# Nanobody design against PanM

A protein surface that mixes greasy side chains with charges of both signs poses a double problem: a binder has to cover the nonpolar atoms while leaving the polar ones access to partners or water. The site here is such a surface, largely helical, on the aspartate 1-decarboxylase autocleavage activator PanM from Motilimonas.

Target sequence: MRLSCFQANQIEPQLLIDLTKIYNISLVQAQDLVEDANQALFVAMFNDRHIAACKIKKSGATAQLVDFTVRDLTRRRGVGKFLLSQLEQTLAAEGIRQVELTDPNQASIAAFAAAMGYTFDQHVWTKAL

Starting nanobody: EVQVVESGGGLVQPGGSLRLSCAASGFTSSFSDIIIGWYRQAPGNQHERVAIIFPGGKTYYPDSVKGRFTISRDNAKNTGYLQMNSLKSEDTAVYYCAAGSTSDGEPVYWGQGTQVTVSS

The predicted pose of the binder on its target:
Amino acid sequence: MRLSCFQANQIEPQLLIDLTKIYNISLVQAQDLVEDANQALFVAMFNDRHIAACKIKKSGATAQLVDFTVRDLTRRRGVGKFLLSQLEQTLAAEGIRQVELTDPNQASIAAFAAAMGYTFDQHVWTKAL
Amino acid sequence: EVQVVESGGGLVQPGGSLRLSCAASGFTSSFSDIIIGWYRQAPGNQHERVAIIFPGGKTYYPDSVKGRFTISRDNAKNTGYLQMNSLKSEDTAVYYCAAGSTSDGEPVYWGQGTQVTVSS
Repeated sequence: MRLSCFQANQIEPQLLIDLTKIYNISLVQAQDLVEDANQALFVAMFNDRHIAACKIKKSGATAQLVDFTVRDLTRRRGVGKFLLSQLEQTLAAEGIRQVELTDPNQASIAAFAAAMGYTFDQHVWTKAL
Repeated sequence: EVQVVESGGGLVQPGGSLRLSCAASGFTSSFSDIIIGWYRQAPGNQHERVAIIFPGGKTYYPDSVKGRFTISRDNAKNTGYLQMNSLKSEDTAVYYCAAGSTSDGEPVYWGQGTQVTVSS
């Protein structure tokens, strides 16, 4: 089983096809997502397929994780944990001291965020690194 | 069943030109909606992207081939092309075509490769 996580910063056909399925977006929208210089895109790969993704915006020592998504999350236990854990380690190494999870579907993220050690602060889930 | 088949490889002198073809069949998508990419692999190396062409015609090249290689497609023939000019010994590799669409399953489909050898 090969599960890996990395920043997706180059256009690749498999990446774009997979992003259309992760986010339910068009190929053009997936292309725009990869080319957006204002935020980093991180992905998790399993057996040469991208099955999870998250956008990161940094401000000072805080990183916002936006649209954290695992394709077919109900059947993909552990992929979300892997991606988030890897992001936390990478961000800590870069000097980030706090992570915020933001997601338009707040109900879907709540149990996962709590299990990963995040606490709810008014309207975002936060964790000190 | 989706099939991707490369052709046009061969032996060429430095400074020469070669055109590779990528025949794609079995897709349910129109050929014009397919992403076509060319990759190469020399012995002991990982695959290197050398060209991608998107639906609508946008293209991407790495600096190592930019200005020398041109990817194109002929939608009437269901075929993609890689025109390789000003070839160097460093371009010696097996060249693979990769093709995918959002509606023909999810994996990108790869051909078996065609050898390109640039030698004096």

All complexes are modelled and all outcomes predicted from them, not measured. Numbering is sequential along each chain rather than by an antibody scheme. Each design mutates the incumbent, the best sequence so far.

Design 1. I35L+P55Y+Y60Q+V108N yields a binder predicted to grip the target far less firmly than the starting nanobody, which remains the incumbent. Originally, binder Ile35 (CDR1) and Pro55 (CDR2) lie against target Leu27, Tyr60 (CDR2) hydrogen-bonds to target Gln31 and Glu35, and Val108 (CDR3) covers target Pro13 and Gln14. The mutant cannot be placed reliably, and no single mutation can be blamed.

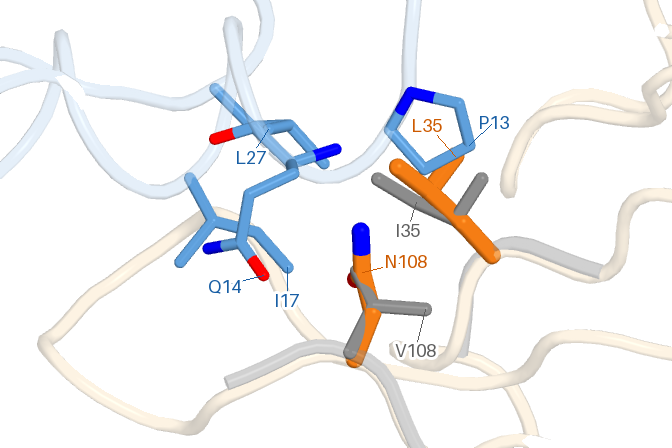
V108N and I35L overlaid on the earlier pose near target Pro13, Gln14, Ile17 and Leu27, with old side chains gray, new ones orange and target residues blue. Each close-up shows one of several predicted models, with close polar atoms joined by dashes; only those that persist from model to model count as bonds in the text.

Design 2. The F54L variant, modelled with the target, is seemingly a much stronger binder and becomes the incumbent. In CDR2, Phe54 contacts target Ile11, Leu16 and Gln31. Leucine gives up Ile11 but keeps the others, and binder Ile35 now reaches target Leu16 too. The smaller, branched side chain may let CDR1 and CDR2 settle more closely around this hydrophobic spot.

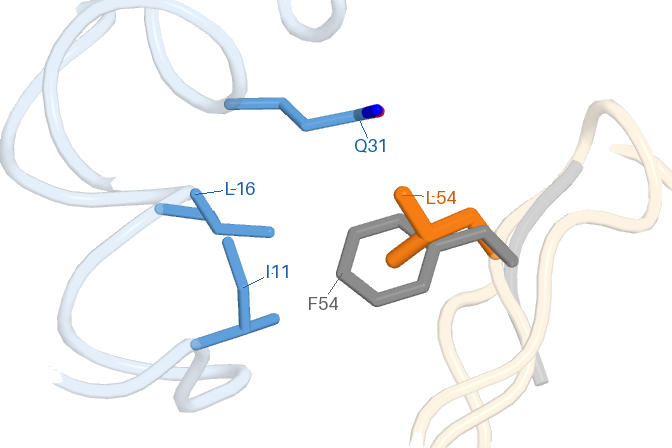
F54L beside target Ile11, Leu16 and Gln31.

Design 3. Versus the incumbent, I52M+Y60D+T102V+S103R is predicted to bind far worse and is dropped. In CDR2, Met52 extends its position's reach from target Pro13 to Ile11 and Leu16, while binder Ile35 and Leu54 lose Leu16. Asp60 forfeits tyrosine's hydrogen bonds and puts a negative charge beside target Glu35, whose salt bridge to binder Lys58 disappears. In CDR3, Val102 keeps threonine's contacts and Arg107's neighbourhood is unchanged in one respect: position 103 still finds no steady partner. Repulsion and disturbed packing are both plausible causes.

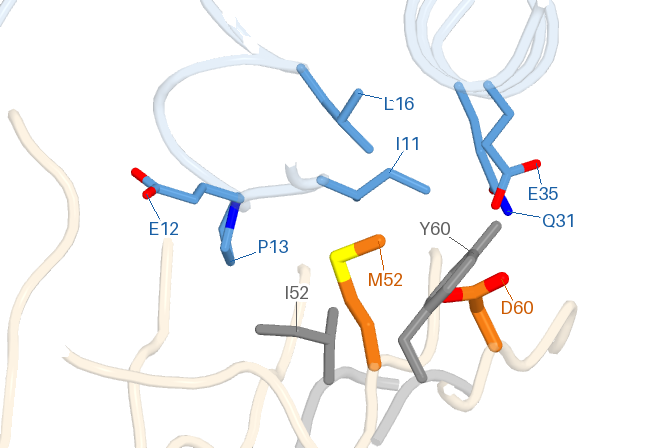
Y60D and I52M among target Ile11, Pro13, Leu16, Gln31 and Glu35.

Design 4. Put simply, Y60F+G100M+S103Q+P107T is expected to make this binder stick far less tightly, so the incumbent stays. Phenylalanine lacks the hydroxyl that Tyr60 offers target Gln31 and Glu35. The mutated CDR3 positions had little or no contact with the target. With no dependable model of the new complex, the hydroxyl's share of the loss is unknown.

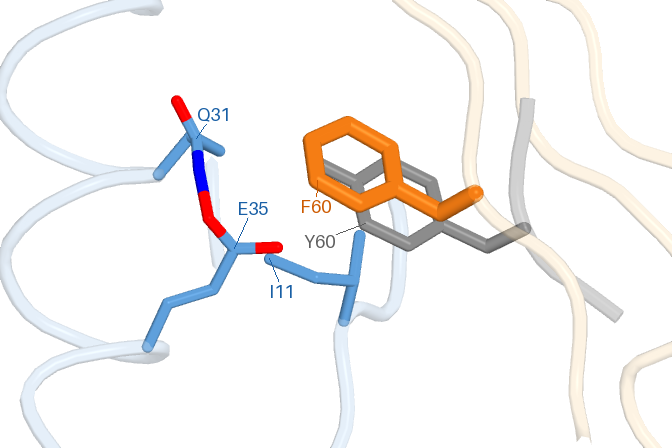
Y60F beside target Ile11, Gln31 and Glu35.

Design 5. V108K gives a far looser predicted grip than the incumbent's and is discarded. Binder Val108 rests on target Pro13 and Gln14, with a backbone hydrogen bond to the latter. The mutant's placement is uncertain, but a long, charged lysine probably suits this close packing poorly.

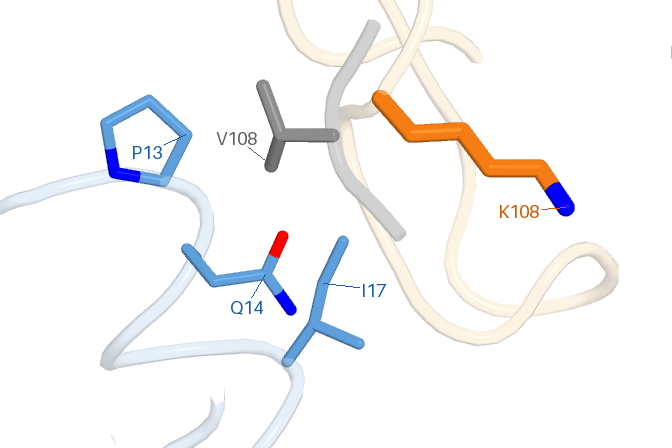
V108K near target Pro13, Gln14 and Ile17.

Design 6. In the model, G56N seems about as good a binder as the incumbent, which is retained. Gly56 in CDR2 has no steady target contact, and asparagine only grazes target Gln31, apparently too lightly to matter.

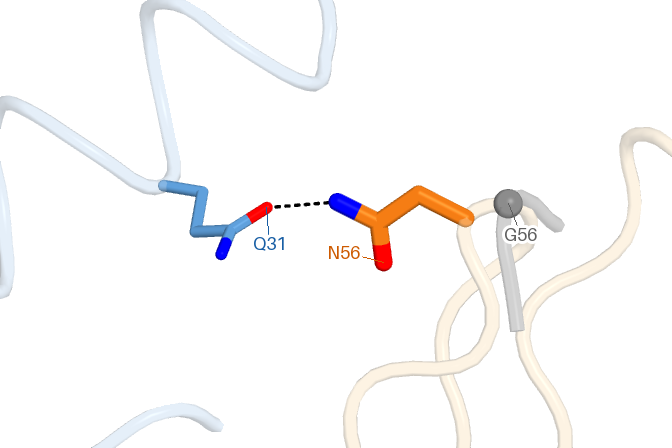
G56N next to target Gln31.

Design 7. Against the incumbent, L54W is computed to bind far worse and is rejected. Binder Leu54 fits against target Leu16 and Gln31, whereas the tryptophan variant finds no convincing position. Together with leucine's advantage over phenylalanine, this suggests limited room for an aromatic ring.

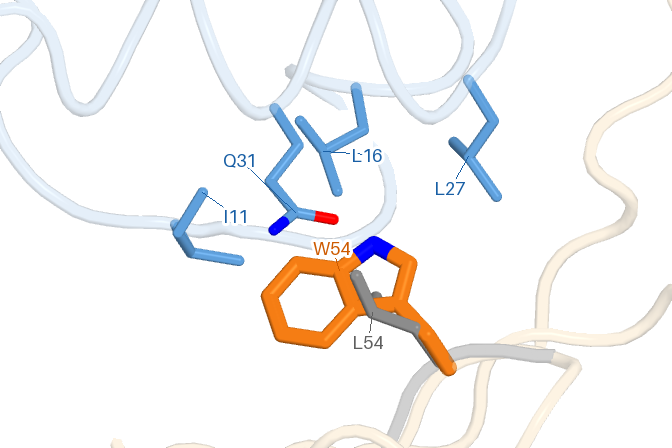
L54W overlaid on the earlier pose, with target Ile11, Leu16, Leu27 and Gln31.

Design 8. I35V makes the binder stick much less tightly in the prediction, and isoleucine stays. Binder Ile35 spans target Pro13, Leu16 and Leu27. Valine, one carbon shorter, keeps Pro13 and Leu27 but misses Leu16. That is the contact gained with F54L, which strengthens the inference that covering Leu16 matters.

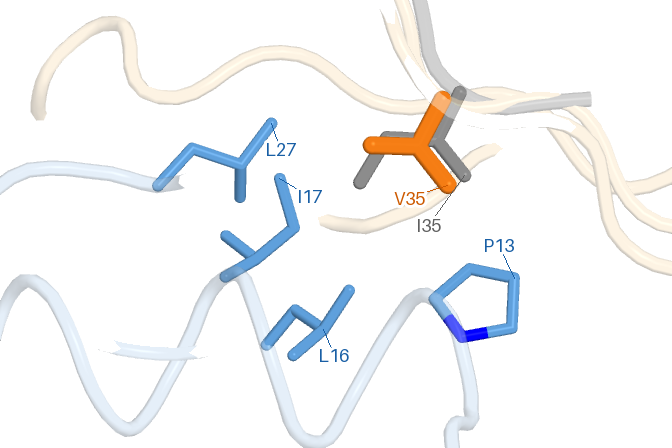
I35V among target Pro13, Leu16, Ile17 and Leu27.

Design 9. I35R yields a binder expected to hold the target far less firmly than the incumbent, and it is set aside. No trustworthy arrangement emerges. Arginine would bring bulk and charge to the nonpolar patch that isoleucine covers, probably shedding water without adequate compensation.

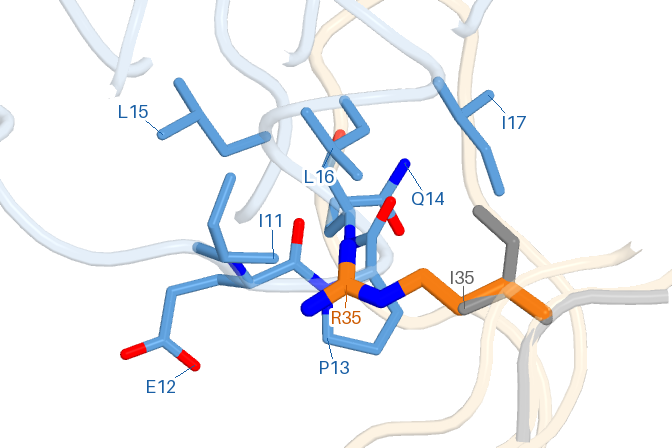
I35R overlaid on the earlier pose, along target Ile11 through Ile17.

Design 10. The modelled I35V+Y60S+G100W+T102I variant appears to be a much weaker binder, leaving the incumbent in place. It shortens Ile35, removes the Tyr60 ring from target Ile11 and Glu35, and enlarges CDR3 residues near target Ile17 and Leu27. Its new contacts cannot be assigned with confidence. I35V is harmful alone, but the other contributions are unresolved.

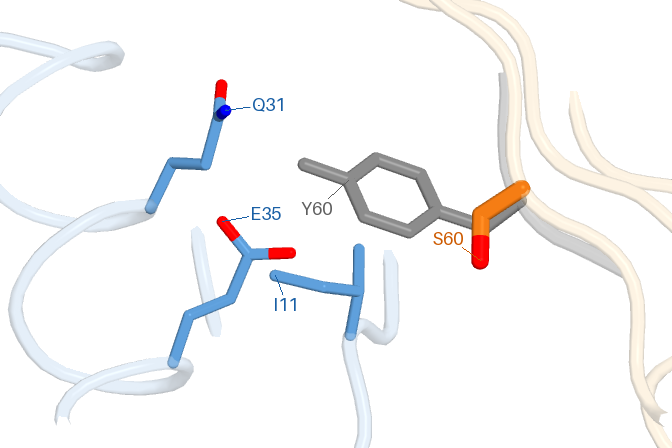
Y60S overlaid on the earlier pose, with target Ile11, Gln31 and Glu35.

Design 11. Versus the incumbent, Y60N+G100Y+S103T+E106D is predicted to bind worse and is not kept. Asn60 retains target Ile11 and a hydrogen bond to Glu35 but loses Gln31. In CDR3, Tyr100 meets target Pro13, Asp106 makes a backbone hydrogen bond to target Arg49, and Thr103 stays free. Binder Lys58 switches from target Glu35 to Asp32, Ile35 loses target Leu16, and framework Tyr39 loses its hydrogen bond to target Glu12. The gains apparently fail to repay these losses.

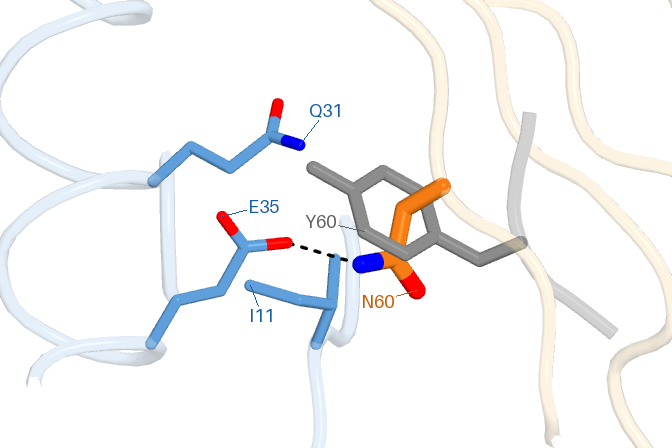
Y60N beside target Ile11, Gln31 and Glu35.

Design 12. Put simply, G56N+T102P+E106D+P107R makes the binder stick more tightly in the model, and all four mutations enter the incumbent. Asn56 hydrogen-bonds to target Gln31. Pro102 trades target Leu27 for Ile17 and keeps the backbone hydrogen bond to Lys21. Where Glu106 only brushed the target, Asp106 forms salt bridges with its Lys21 and Arg71 and a backbone hydrogen bond to its Gln14. Binder Gly105 also bonds to target Lys21, and Arg107 lies against target Arg49 despite their like charges. CDR3 seems better seated on this basic patch, though no mutation can be credited alone.

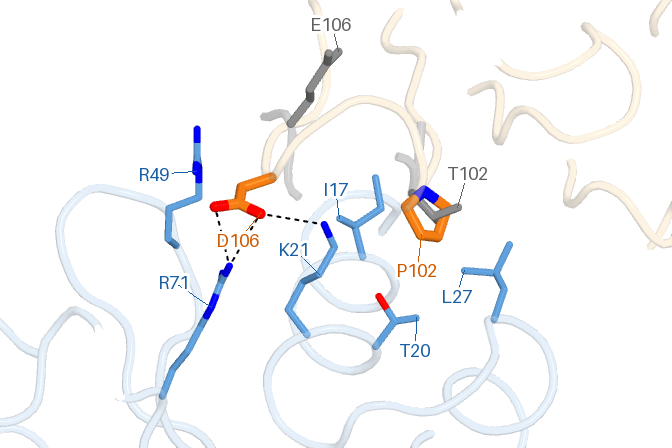
E106D and T102P with target Ile17, Lys21, Leu27, Arg49 and Arg71.

Design 13. I34V+L54F+P102T+D106E produces a far weaker predicted grip than the incumbent's and is dropped. Position 34 in CDR1 stays off the target. Thr102 exchanges target Ile17 for Thr20 and Leu27, and Glu106 pairs with target Arg49 and Arg71. Phe54 regains target Ile11 while binder Ile35 loses Leu16, reversing design 2 and making L54F the likeliest contributor.

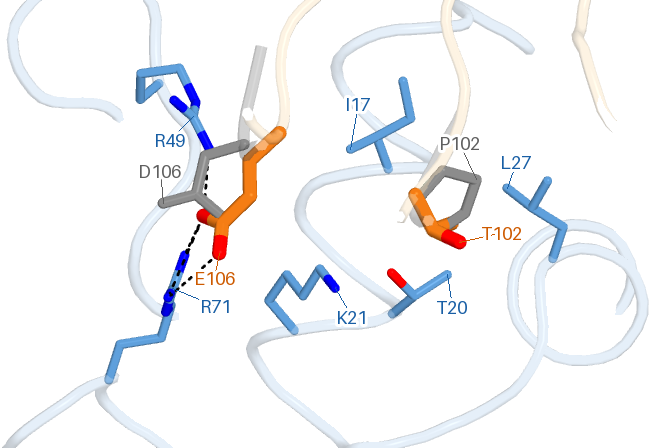
D106E and P102T with target Ile17, Thr20, Lys21, Leu27, Arg49 and Arg71.

Design 14. Modelled with the target, I35T+L54Y+K58H+Y60V looks like a much weaker binder, and the incumbent stands. It puts polar threonine and aromatic tyrosine at the positions covering target Leu16, and replaces both CDR2 partners of target Glu35. Any of these could hurt, but the complex is too uncertain to show which does.

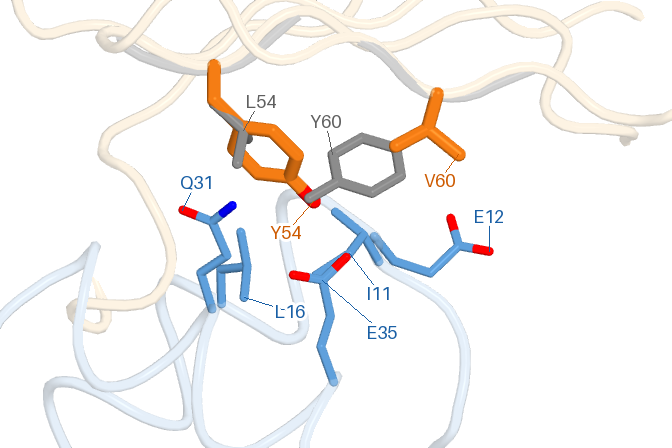
Y60V and L54Y overlaid on the earlier pose, with target Ile11, Leu16, Gln31 and Glu35.

Design 15. Relative to the incumbent, K58L+Y60T+G105P+R107S is computed to bind worse and is discarded. Leu58 cannot form the salt bridge to target Glu35, and Thr60 keeps only target Ile11. Pro105, which has no backbone NH, loses glycine's hydrogen bond to target Lys21. Ser107 replaces a like-charge contact with a hydrogen bond to target Arg49, seemingly too little compensation.

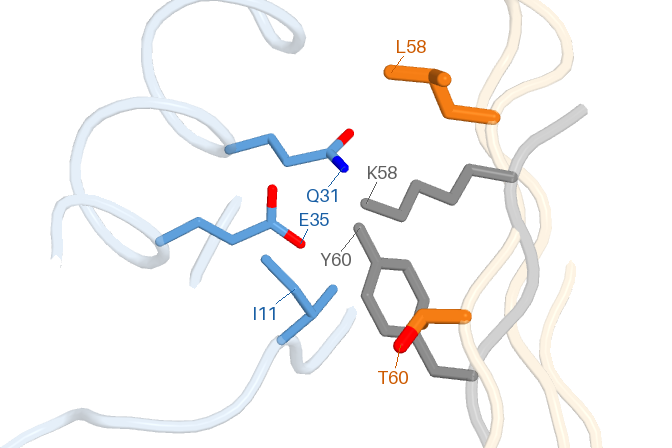
Y60T and K58L near target Ile11, Gln31 and Glu35.

Design 16. D106E is predicted to leave the binder sticking about as tightly as before, so aspartate stays. Glutamate keeps the salt bridge to target Arg71 and swaps the one to Lys21 for target Arg49, while binder Gly105 loses its hydrogen bond. This basic patch appears to accommodate either acid.

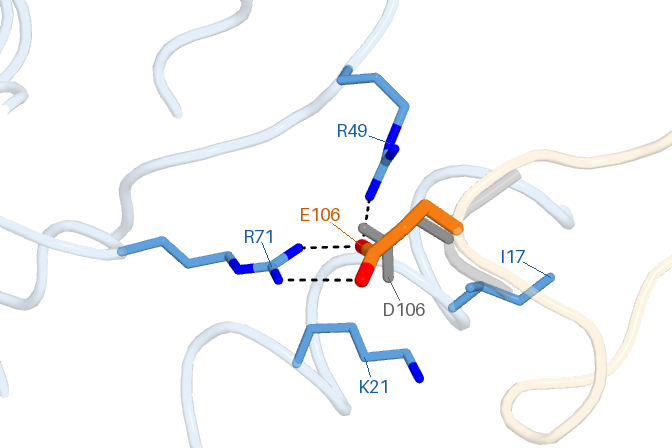
D106E with target Ile17, Lys21, Arg49 and Arg71.

The best overall is design 12, which carries F54L+G56N+T102P+E106D+P107R. It is predicted to bind far better than the start, with moderate confidence in the modelled interface.

Final sequence: EVQVVESGGGLVQPGGSLRLSCAASGFTSSFSDIIIGWYRQAPGNQHERVAIILPNGKTYYPDSVKGRFTISRDNAKNTGYLQMNSLKSEDTAVYYCAAGSPSDGDRVYWGQGTQVTVSS

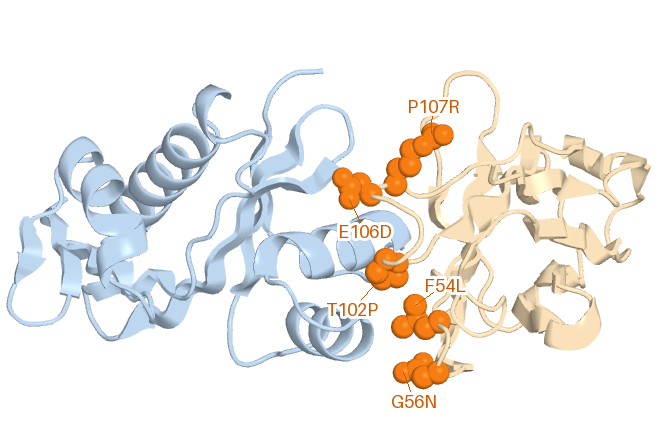
The whole final complex, with the target pale blue, the binder pale orange and side chains that differ from the start as orange spheres.

The predictions favor closely sized aliphatic side chains over target Pro13, Leu16 and Leu27: isoleucine at binder position 35 and leucine at 54, with Val108 covering Pro13 and Gln14. Shortening position 35, placing an aromatic ring at 54, or putting a long positive side chain at 35 or 108 each carries a large predicted cost.

Around that core, the models favor polar partners. Binder Lys58 and Tyr60 engage target Glu35, with Tyr60 also reaching Gln31, while framework Tyr39 and Arg49 hydrogen-bond to target Glu12 and the Ile11 backbone. Every design replacing Tyr60 fares worse, though always alongside other mutations, so keeping it and avoiding an acid there is the cautious choice. In CDR3, the best model combines backbone hydrogen bonds to target Gln14 and Lys21 with an acid at 106, where aspartate and glutamate are predicted to serve about equally against target Lys21, Arg49 and Arg71.